Tuning an antibody against a CRAL/TRIO N-terminal domain

The antibody covers a patch made of two helical stretches and a short loop on its target, a CRAL/TRIO N-terminal domain-containing protein from Araneoidea spiders. Acidic and basic side chains crowd this surface, with a few hydrophobic ones among them.

The target, possibly one domain of the full protein: MPSFEYITEDQKKVVEELRRRTFDDLTPKMREDESVFYRFCKARDFDLDEAETMLRKHIAWAKEIKLDTFLTDYKPPEVRIFFRSIIN

The starting antibody Fv: VH: EVQLVESGGGLVQPGRSLRLSCAASGFTINEYSMNWVRQAPGKGLEWVSGIYSGSDFASYADSVQGRFTISRDNGKNSLYLQMNSLRAEDTALYFCAKNQLYEDGFNTMAVWGQGTMVTVSS VL: QSELTQPRSVSGSPGQSVTISCTGSSSLMGSNRRVHWYQQHPGKAPKLLISGNNNRPSGVPDRFSGSKSGNTASLTISGLQAEDEADYYCQSKDGSKQIGVFGTGTDVTVL

Backbone model:
Amino acid sequence: MPSFEYITEDQKKVVEELRRRTFDDLTPKMREDESVFYRFCKARDFDLDEAETMLRKHIAWAKEIKLDTFLTDYKPPEVRIFFRSIIN
Amino acid sequence: EVQLVESGGGLVQPGRSLRLSCAASGFTINEYSMNWVRQAPGKGLEWVSGIYSGSDFASYADSVQGRFTISRDNGKNSLYLQMNSLRAEDTALYFCAKNQLYEDGFNTMAVWGQGTMVTVSS
Amino acid sequence: QSELTQPRSVSGSPGQSVTISCTGSSSLMGSNRRVHWYQQHPGKAPKLLISGNNNRPSGVPDRFSGSKSGNTASLTISGLQAEDEADYYCQSKDGSKQIGVFGTGTDVTVL
Repeated sequence: MPSFEYITEDQKKVVEELRRRTFDDLTPKMREDESVFYRFCKARDFDLDEAETMLRKHIAWAKEIKLDTFLTDYKPPEVRIFFRSIIN
Repeated sequence: EVQLVESGGGLVQPGRSLRLSCAASGFTINEYSMNWVRQAPGKGLEWVSGIYSGSDFASYADSVQGRFTISRDNGKNSLYLQMNSLRAEDTALYFCAKNQLYEDGFNTMAVWGQGTMVTVSS
Repeated sequence: QSELTQPRSVSGSPGQSVTISCTGSSSLMGSNRRVHWYQQHPGKAPKLLISGNNNRPSGVPDRFSGSKSGNTASLTISGLQAEDEADYYCQSKDGSKQIGVFGTGTDVTVL
């Protein structure tokens, strides 16, 4: 808690701007973890463009894994209809 | 073709203000981080200010903080540097530079203009 | 202390190799930091030569190569040619201040 909450004002602005740009594009599960923005900024030394690029690759990866997992698990009929619409 | 053309330089007295412009063509200026870099006569390069893509979030070198303001006008596809309280040490050729995000995730100044000269002298 | 130190000048004969060093504090040059290199001919704008320590943008001859080890980055020009006579700058970013930092610059002379 104390260690990741200390950042400069300029670094805080980068974290807040990353959140503003990407929050609506996160998976529901990723939205549960507000620390994701800080972690991705820190990983790219608080360069906003680099952090956003890395985060968006992670979002795309997370969606592909969920899609693969969803297709391999048992599904109720209504879920199968939904996937058929998306895939087509 | 991607191009950057700086203008607005000139001779000014210390304490006065000047506004530099950088007209972009071949790309949408709001989609890329943009920078101002200066070079005093016979000296090396000094980064002055940068502004992130898609935002008003900007940063400044300590030597210009509080005196210079970077901005862009998306309608004119242009970058600006408002320079207030000019000092003799601000005398330099001022370049506009466009970042490119490379495949390894590195965000670097890939395209440069030819510069506009600012001379601050009594 | 945000400074990247380069030798003031290096020289070589056509066909030889020269190496330019760029050294700084761990905050600018640590293991996860990235260093870029720019070439500047007299009276011209800088040109990006190497990005991300060792990536060569399209259009840059393969005789230019970059590397980084510890707190030192290096630019090597193999097979030196007359048009390589120019000033060369390294550059990094101070992440805590969100500022760019250029090296002191190196004048390369082709003998």

All structures and binding effects here are computed, and none has been measured. Numbering is sequential along each chain. Antibody residues are marked heavy or light, and unmarked residues belong to the target. Each mutant is built on and compared with the baseline, the best design so far.

At the start, heavy S33, S53 and N107 hydrogen-bond to D49, and heavy S53 also bonds to R21. Light R33, R34 and K93 form salt bridges with target D45, E50 and D47, respectively. Heavy Y52 rests against L48, and heavy F57 against K13 and V14.

The first mutant, heavy Y52D/L101Y/F106L with light S96F, is expected to reduce affinity. It replaces the ring beside L48 with a short acid and enlarges the leucine lying against E50 and T53. The mutant cannot be placed reliably on the target, so its new contacts are unknown.

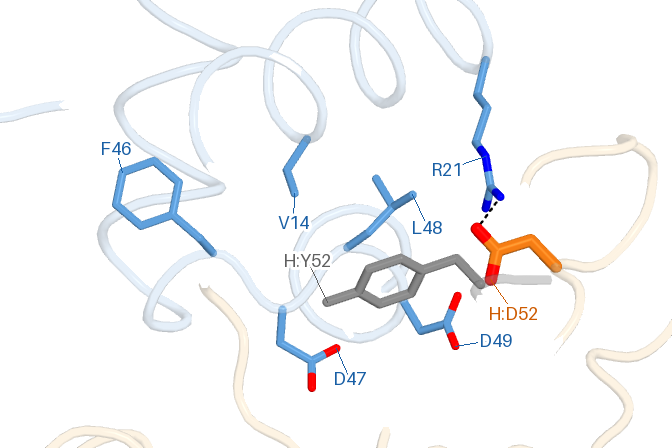
Heavy Y52D near target R21, L48 and D49, with the old side chain gray, the new one orange and target residues blue. Dashes in these pictures mark polar contacts in a single prediction; the text counts only contacts that most of the models share.

Heavy S53E/G105K/F106N with light S96Y is a predicted loss. Glutamate puts negative charge where serine bonded to D49, which could cause repulsion, and tyrosine adds bulk where the light backbone met T8. No dependable structure emerges to test either idea.

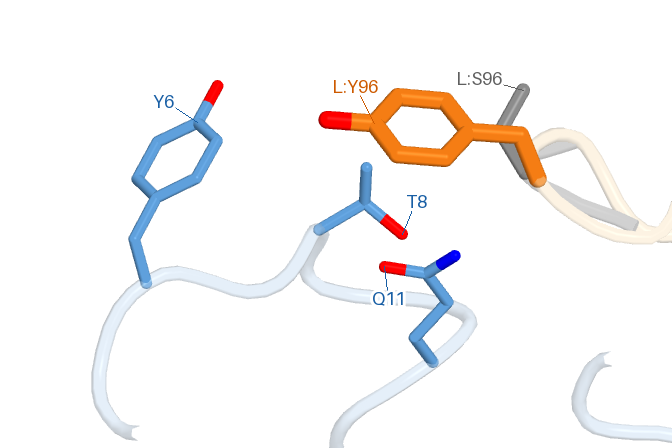
Light S96Y beside target Y6, T8 and Q11, overlaid on the baseline pose.

Heavy S53T/S55T with light S96E/Q98P is predicted to impair binding. Light Q98 normally touches V14 and F46 and hydrogen-bonds to the F46 backbone. Proline cannot donate such a bond, a plausible cost, although the new arrangement is uncertain.

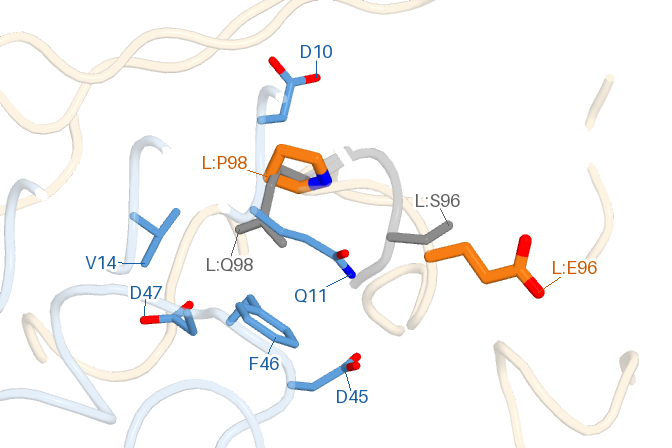
Light S96E/Q98P near target D10, V14 and F46, overlaid on the baseline pose.

For heavy F57E/F106D with light G95R/S96G, the prediction is a loss. The ring covering V14 and K13 becomes an acid, and the binding geometry is unresolved. With so many mutations together, none can be singled out.

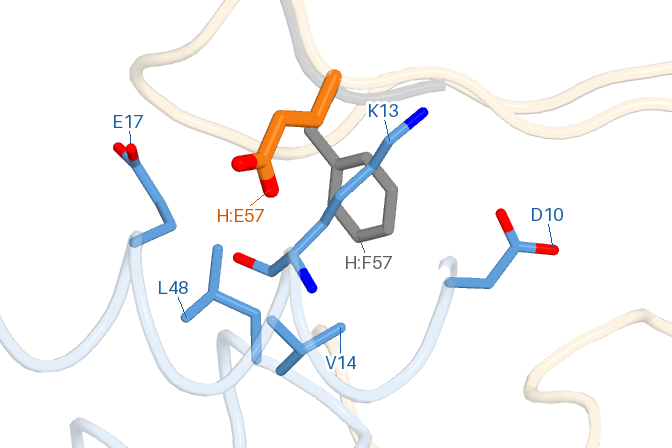
Heavy F57E near target K13, V14 and E17, overlaid on the baseline pose.

Heavy F57D alone is expected to reduce affinity. An acid might seem a good partner for K13, but it gives up the ring's nonpolar surface and sits near the acidic D10 and E17. Without a reliable pose, this explanation remains an inference.

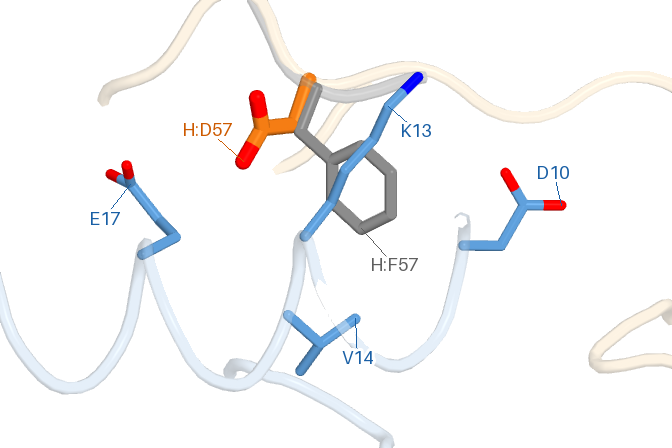
Heavy F57D near target D10, K13, V14 and E17, overlaid on the baseline pose.

Heavy Y52Q/S53P with light R34Y/S96N gives a predicted loss. It removes the ring against L48, the hydroxyl bonding to R21 and D49, and the charge paired with E50. Whether the replacements find partners is unclear.

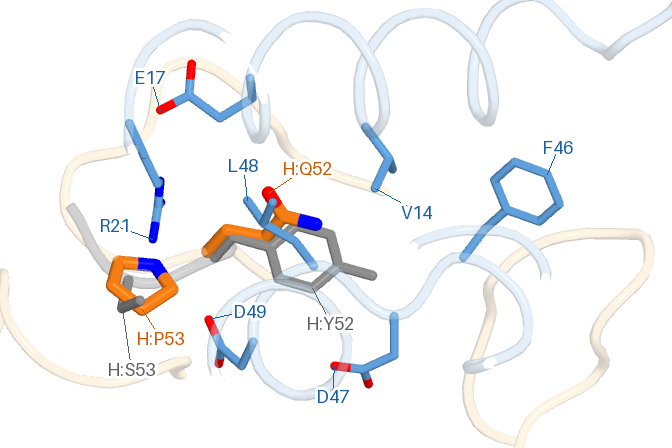
Heavy Y52Q/S53P near target R21, L48 and D49, overlaid on the baseline pose.

Heavy S33W/Y52N/F57N/N107K is predicted to impair binding. Small polar partners of D49 grow larger, while the rings against L48, K13 and V14 disappear. Crowding and lost packing could both contribute, but the modelled complex is too uncertain to tell.

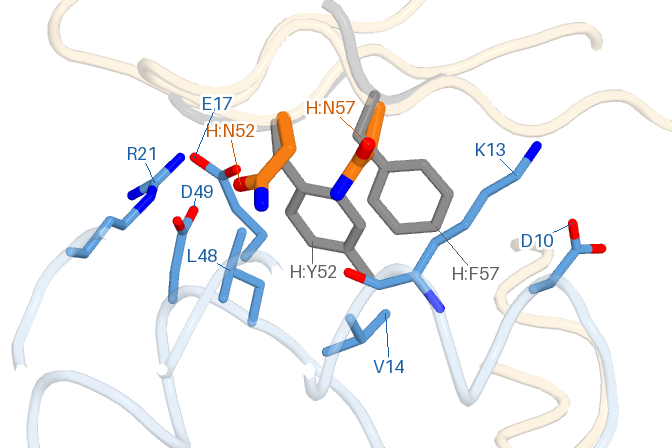
Heavy Y52N/F57N near target K13, V14 and L48, overlaid on the baseline pose.

Heavy S33T is expected to reduce affinity. Threonine keeps the hydroxyl that serine offers D49, but adds a methyl group that may hinder its placement. No trustworthy pose shows whether the bond survives.

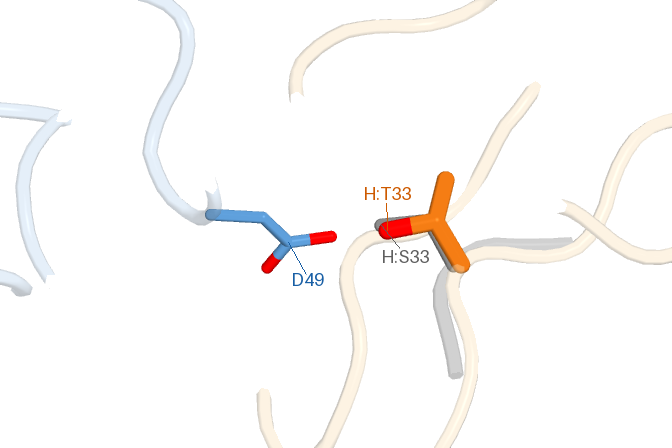
Heavy S33T beside target D49, overlaid on the baseline pose.

Heavy G54N with light N55D/S96P/K97R is a large predicted gain and becomes the baseline. Light P96 trades serine's backbone bond to T8 for packing against Q11 and F46, a natural setting for its nonpolar ring. Light R97 lies against the acidic D10, which lysine only grazed. Heavy N54 bonds through its backbone to R20, where glycine made little contact. Light position 55 has no steady contact before or after.

The antibody also shifts. Heavy S55 gains a bond to E17, light R33 pairs with D47, and heavy F57 exchanges V14 for L48, while heavy S33 and S53 release D49. The credit belongs to the whole set of mutations.

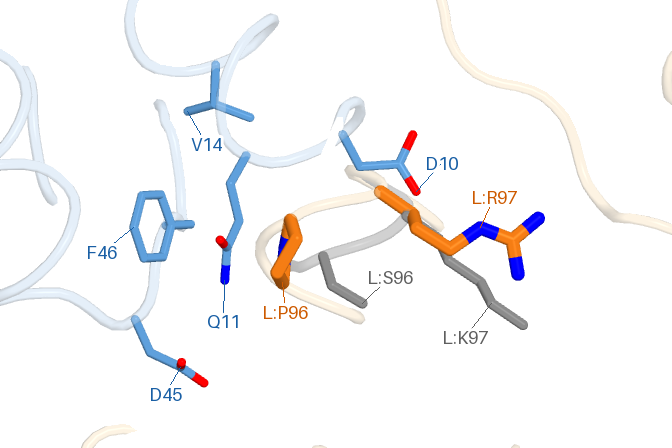
Light S96P/K97R near target D10, Q11 and F46, with the previous antibody overlaid on the new pose.

Heavy S53P is predicted to impair binding severely. Serine holds R21 through both its side chain and its backbone. Proline lacks the hydroxyl and constrains the backbone, so it probably disrupts this grip, though its own position is unresolved.

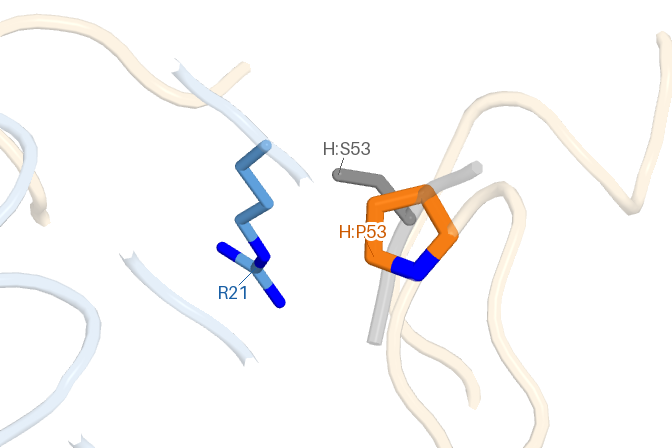
Heavy S53P beside target R21.

Heavy N54Y with light P96S/R97L/Q98N brings a large predicted loss. It removes the proline against F46 and the arginine against D10, and shortens the glutamine that reaches the F46 and L48 backbone. Asparagine may fall short, but there is no reliable structure to check.

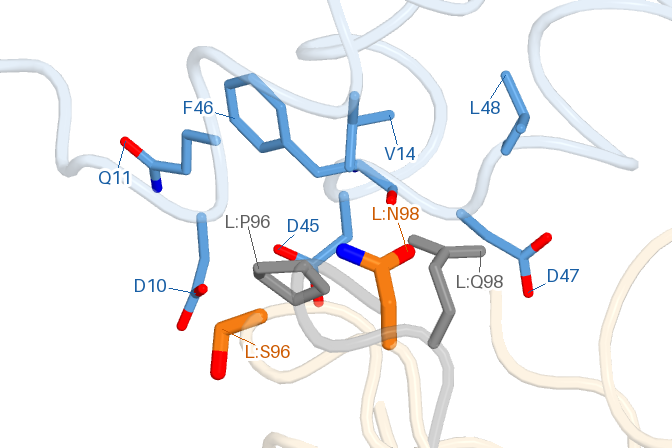
Light P96S/Q98N near target Q11, F46 and L48, overlaid on the baseline pose.

Light G100R is expected to enhance affinity greatly, and it joins the baseline. Glycine made no steady contact, whereas arginine forms a salt bridge with D49. Heavy Y52 also gains a hydrogen bond to D49, light N32 settles against R44 and light P96 against D10, while light R33 loses its bridge to D47. Because this mutation comes alone, it earns the credit, most likely for bringing a complementary charge to the target's acidic stretch.

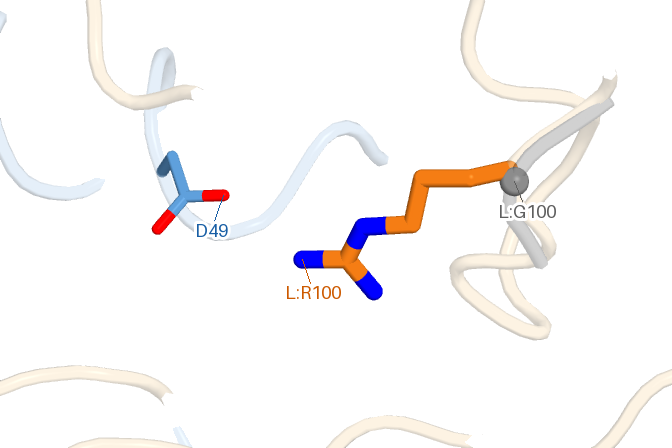
Light G100R beside target D49.

Heavy N54F/Y102S with light N32E/R34L is a predicted loss. Light L34 gives up the salt bridge to E50. Light E32 pairs with K42, but sits close to the like-charged D45, to which asparagine had hydrogen-bonded. The heavy mutations lose the bond to R20 and the packing on T53, and the antibody shifts. The new charge pair apparently cannot offset these costs.

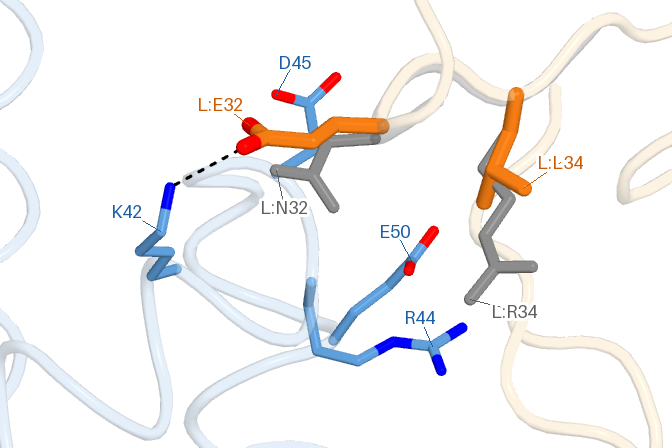
Light N32E/R34L near target K42, R44, D45 and E50, with the previous antibody overlaid on the new pose.

Heavy F57I with light R33D/G95M/Q98I is expected to reduce affinity. In a shifted pose, light M95 and I98 both find packing around F46, but glutamine's bonds to the target backbone are gone. Light D33 faces D45 with a like charge where arginine bonded to its backbone, and heavy I57 keeps E17 while losing K13 and L48. Added nonpolar contact seems a poor trade for these interactions.

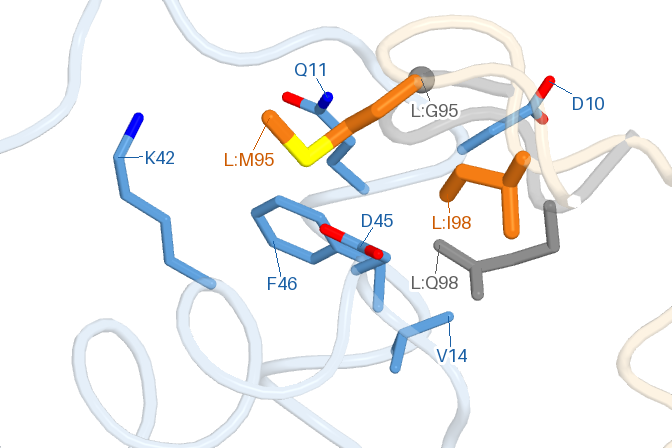
Light G95M/Q98I near target Q11, D45 and F46, with the previous antibody overlaid on the new pose.

Heavy S55N produces a large predicted loss. Serine hydrogen-bonds to both E17 and R20. Asparagine keeps the E17 bond but merely rests against R20, and neighbouring heavy N54 loses its own bond to R20. Even a modest increase in size appears to unsettle this network.

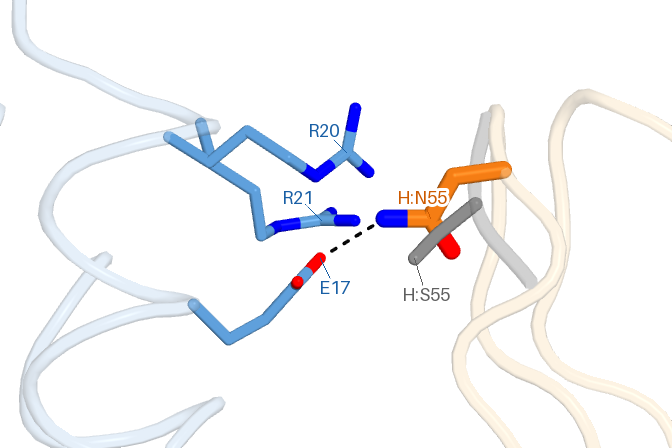
Heavy S55N near target E17, R20 and R21.

Heavy S55W is expected to reduce affinity sharply. Tryptophan lies against R20 and R21 but makes neither of serine's hydrogen bonds. Some contacts form elsewhere, yet heavy N54 and Y52 lose their bonds to target R20 and D49, respectively. This again suggests a site suited to a small polar residue.

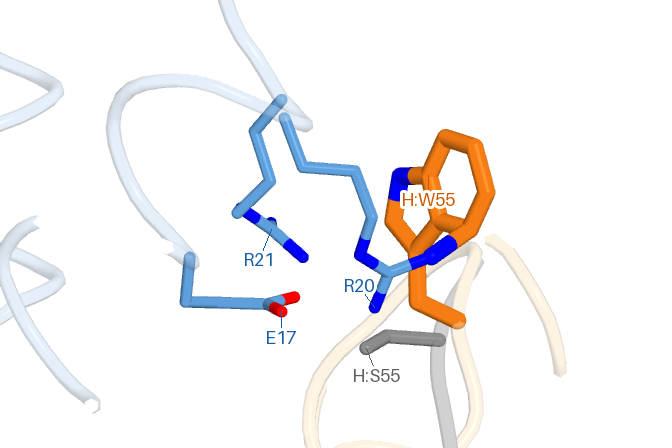
Heavy S55W near target E17, R20 and R21.

Heavy F57W/N107Q with light R34K/P96V is predicted to impair binding strongly. Each mutation keeps the broad chemistry but changes the shape, at positions that touch L48, D49, E50 and F46, respectively. Exact fit may matter, though the uncertain pose leaves the cause open.

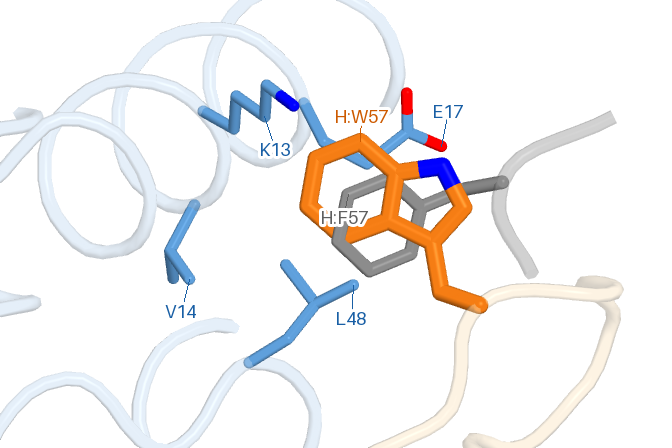
Heavy F57W near target K13, V14, E17 and L48.

Heavy Y52D/S53N/F57I/Y102N is a large predicted loss. As the antibody shifts, heavy D52 forms a salt bridge with R21 but abandons L48 and D49. Heavy N53 and N102 lose touch with the target, and heavy I57 retains only E17. Again, a new salt bridge seems unable to replace broad packing and hydrogen bonding.

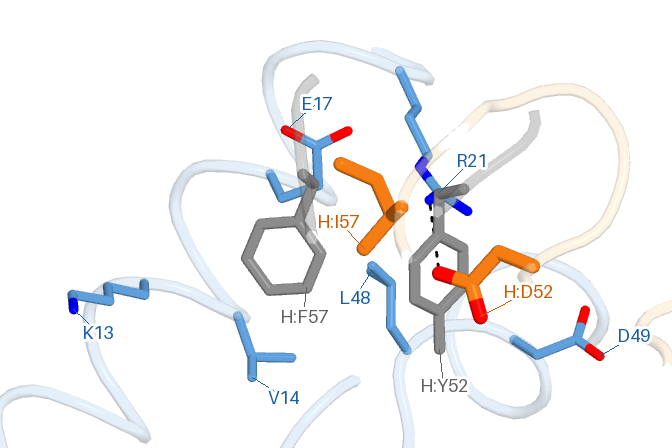
Heavy Y52D/F57I near target E17, R21, L48 and D49.

The best design overall carries heavy G54N and light N55D/S96P/K97R/G100R. It is a large predicted gain over the start, with an interface modelled at moderate confidence.

Its sequence: VH: EVQLVESGGGLVQPGRSLRLSCAASGFTINEYSMNWVRQAPGKGLEWVSGIYSNSDFASYADSVQGRFTISRDNGKNSLYLQMNSLRAEDTALYFCAKNQLYEDGFNTMAVWGQGTMVTVSS VL: QSELTQPRSVSGSPGQSVTISCTGSSSLMGSNRRVHWYQQHPGKAPKLLISGNNDRPSGVPDRFSGSKSGNTASLTISGLQAEDEADYYCQSKDGPRQIRVFGTGTDVTVL

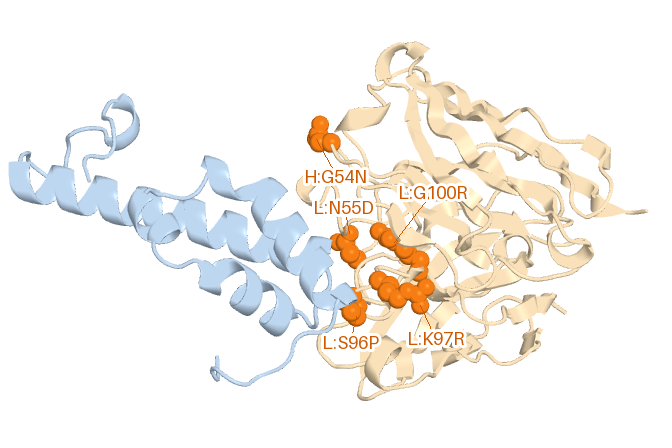
The final complex, with the target pale blue, the antibody pale orange and side chains that differ from the start as orange spheres.

The predictions favor a binder that meets the target's acidic stretch, D45 to E50, with positive charges and hydrogen-bond donors. Light R100 at D49 has the clearest support. Beside it, light K93 pairs with D47 and D49, light R34 pairs with E50, light N32 and R33 bond to D45, and heavy N107 bonds to D49. Light Q98 supplies an amide that reaches the target backbone.

Around E17, R20 and R21, they favor small hydroxyl side chains at heavy 53 and 55. Over L48 they favor the rings of heavy Y52 and F57. Light P96 against F46, light R97 against D10 and heavy N54 at R20 are supported only as part of a group. The changes to avoid, by these predictions, are acids at heavy 57 or facing D45, proline at heavy 53, larger residues at heavy 55, and trades that give up established hydrogen bonds for extra bulk.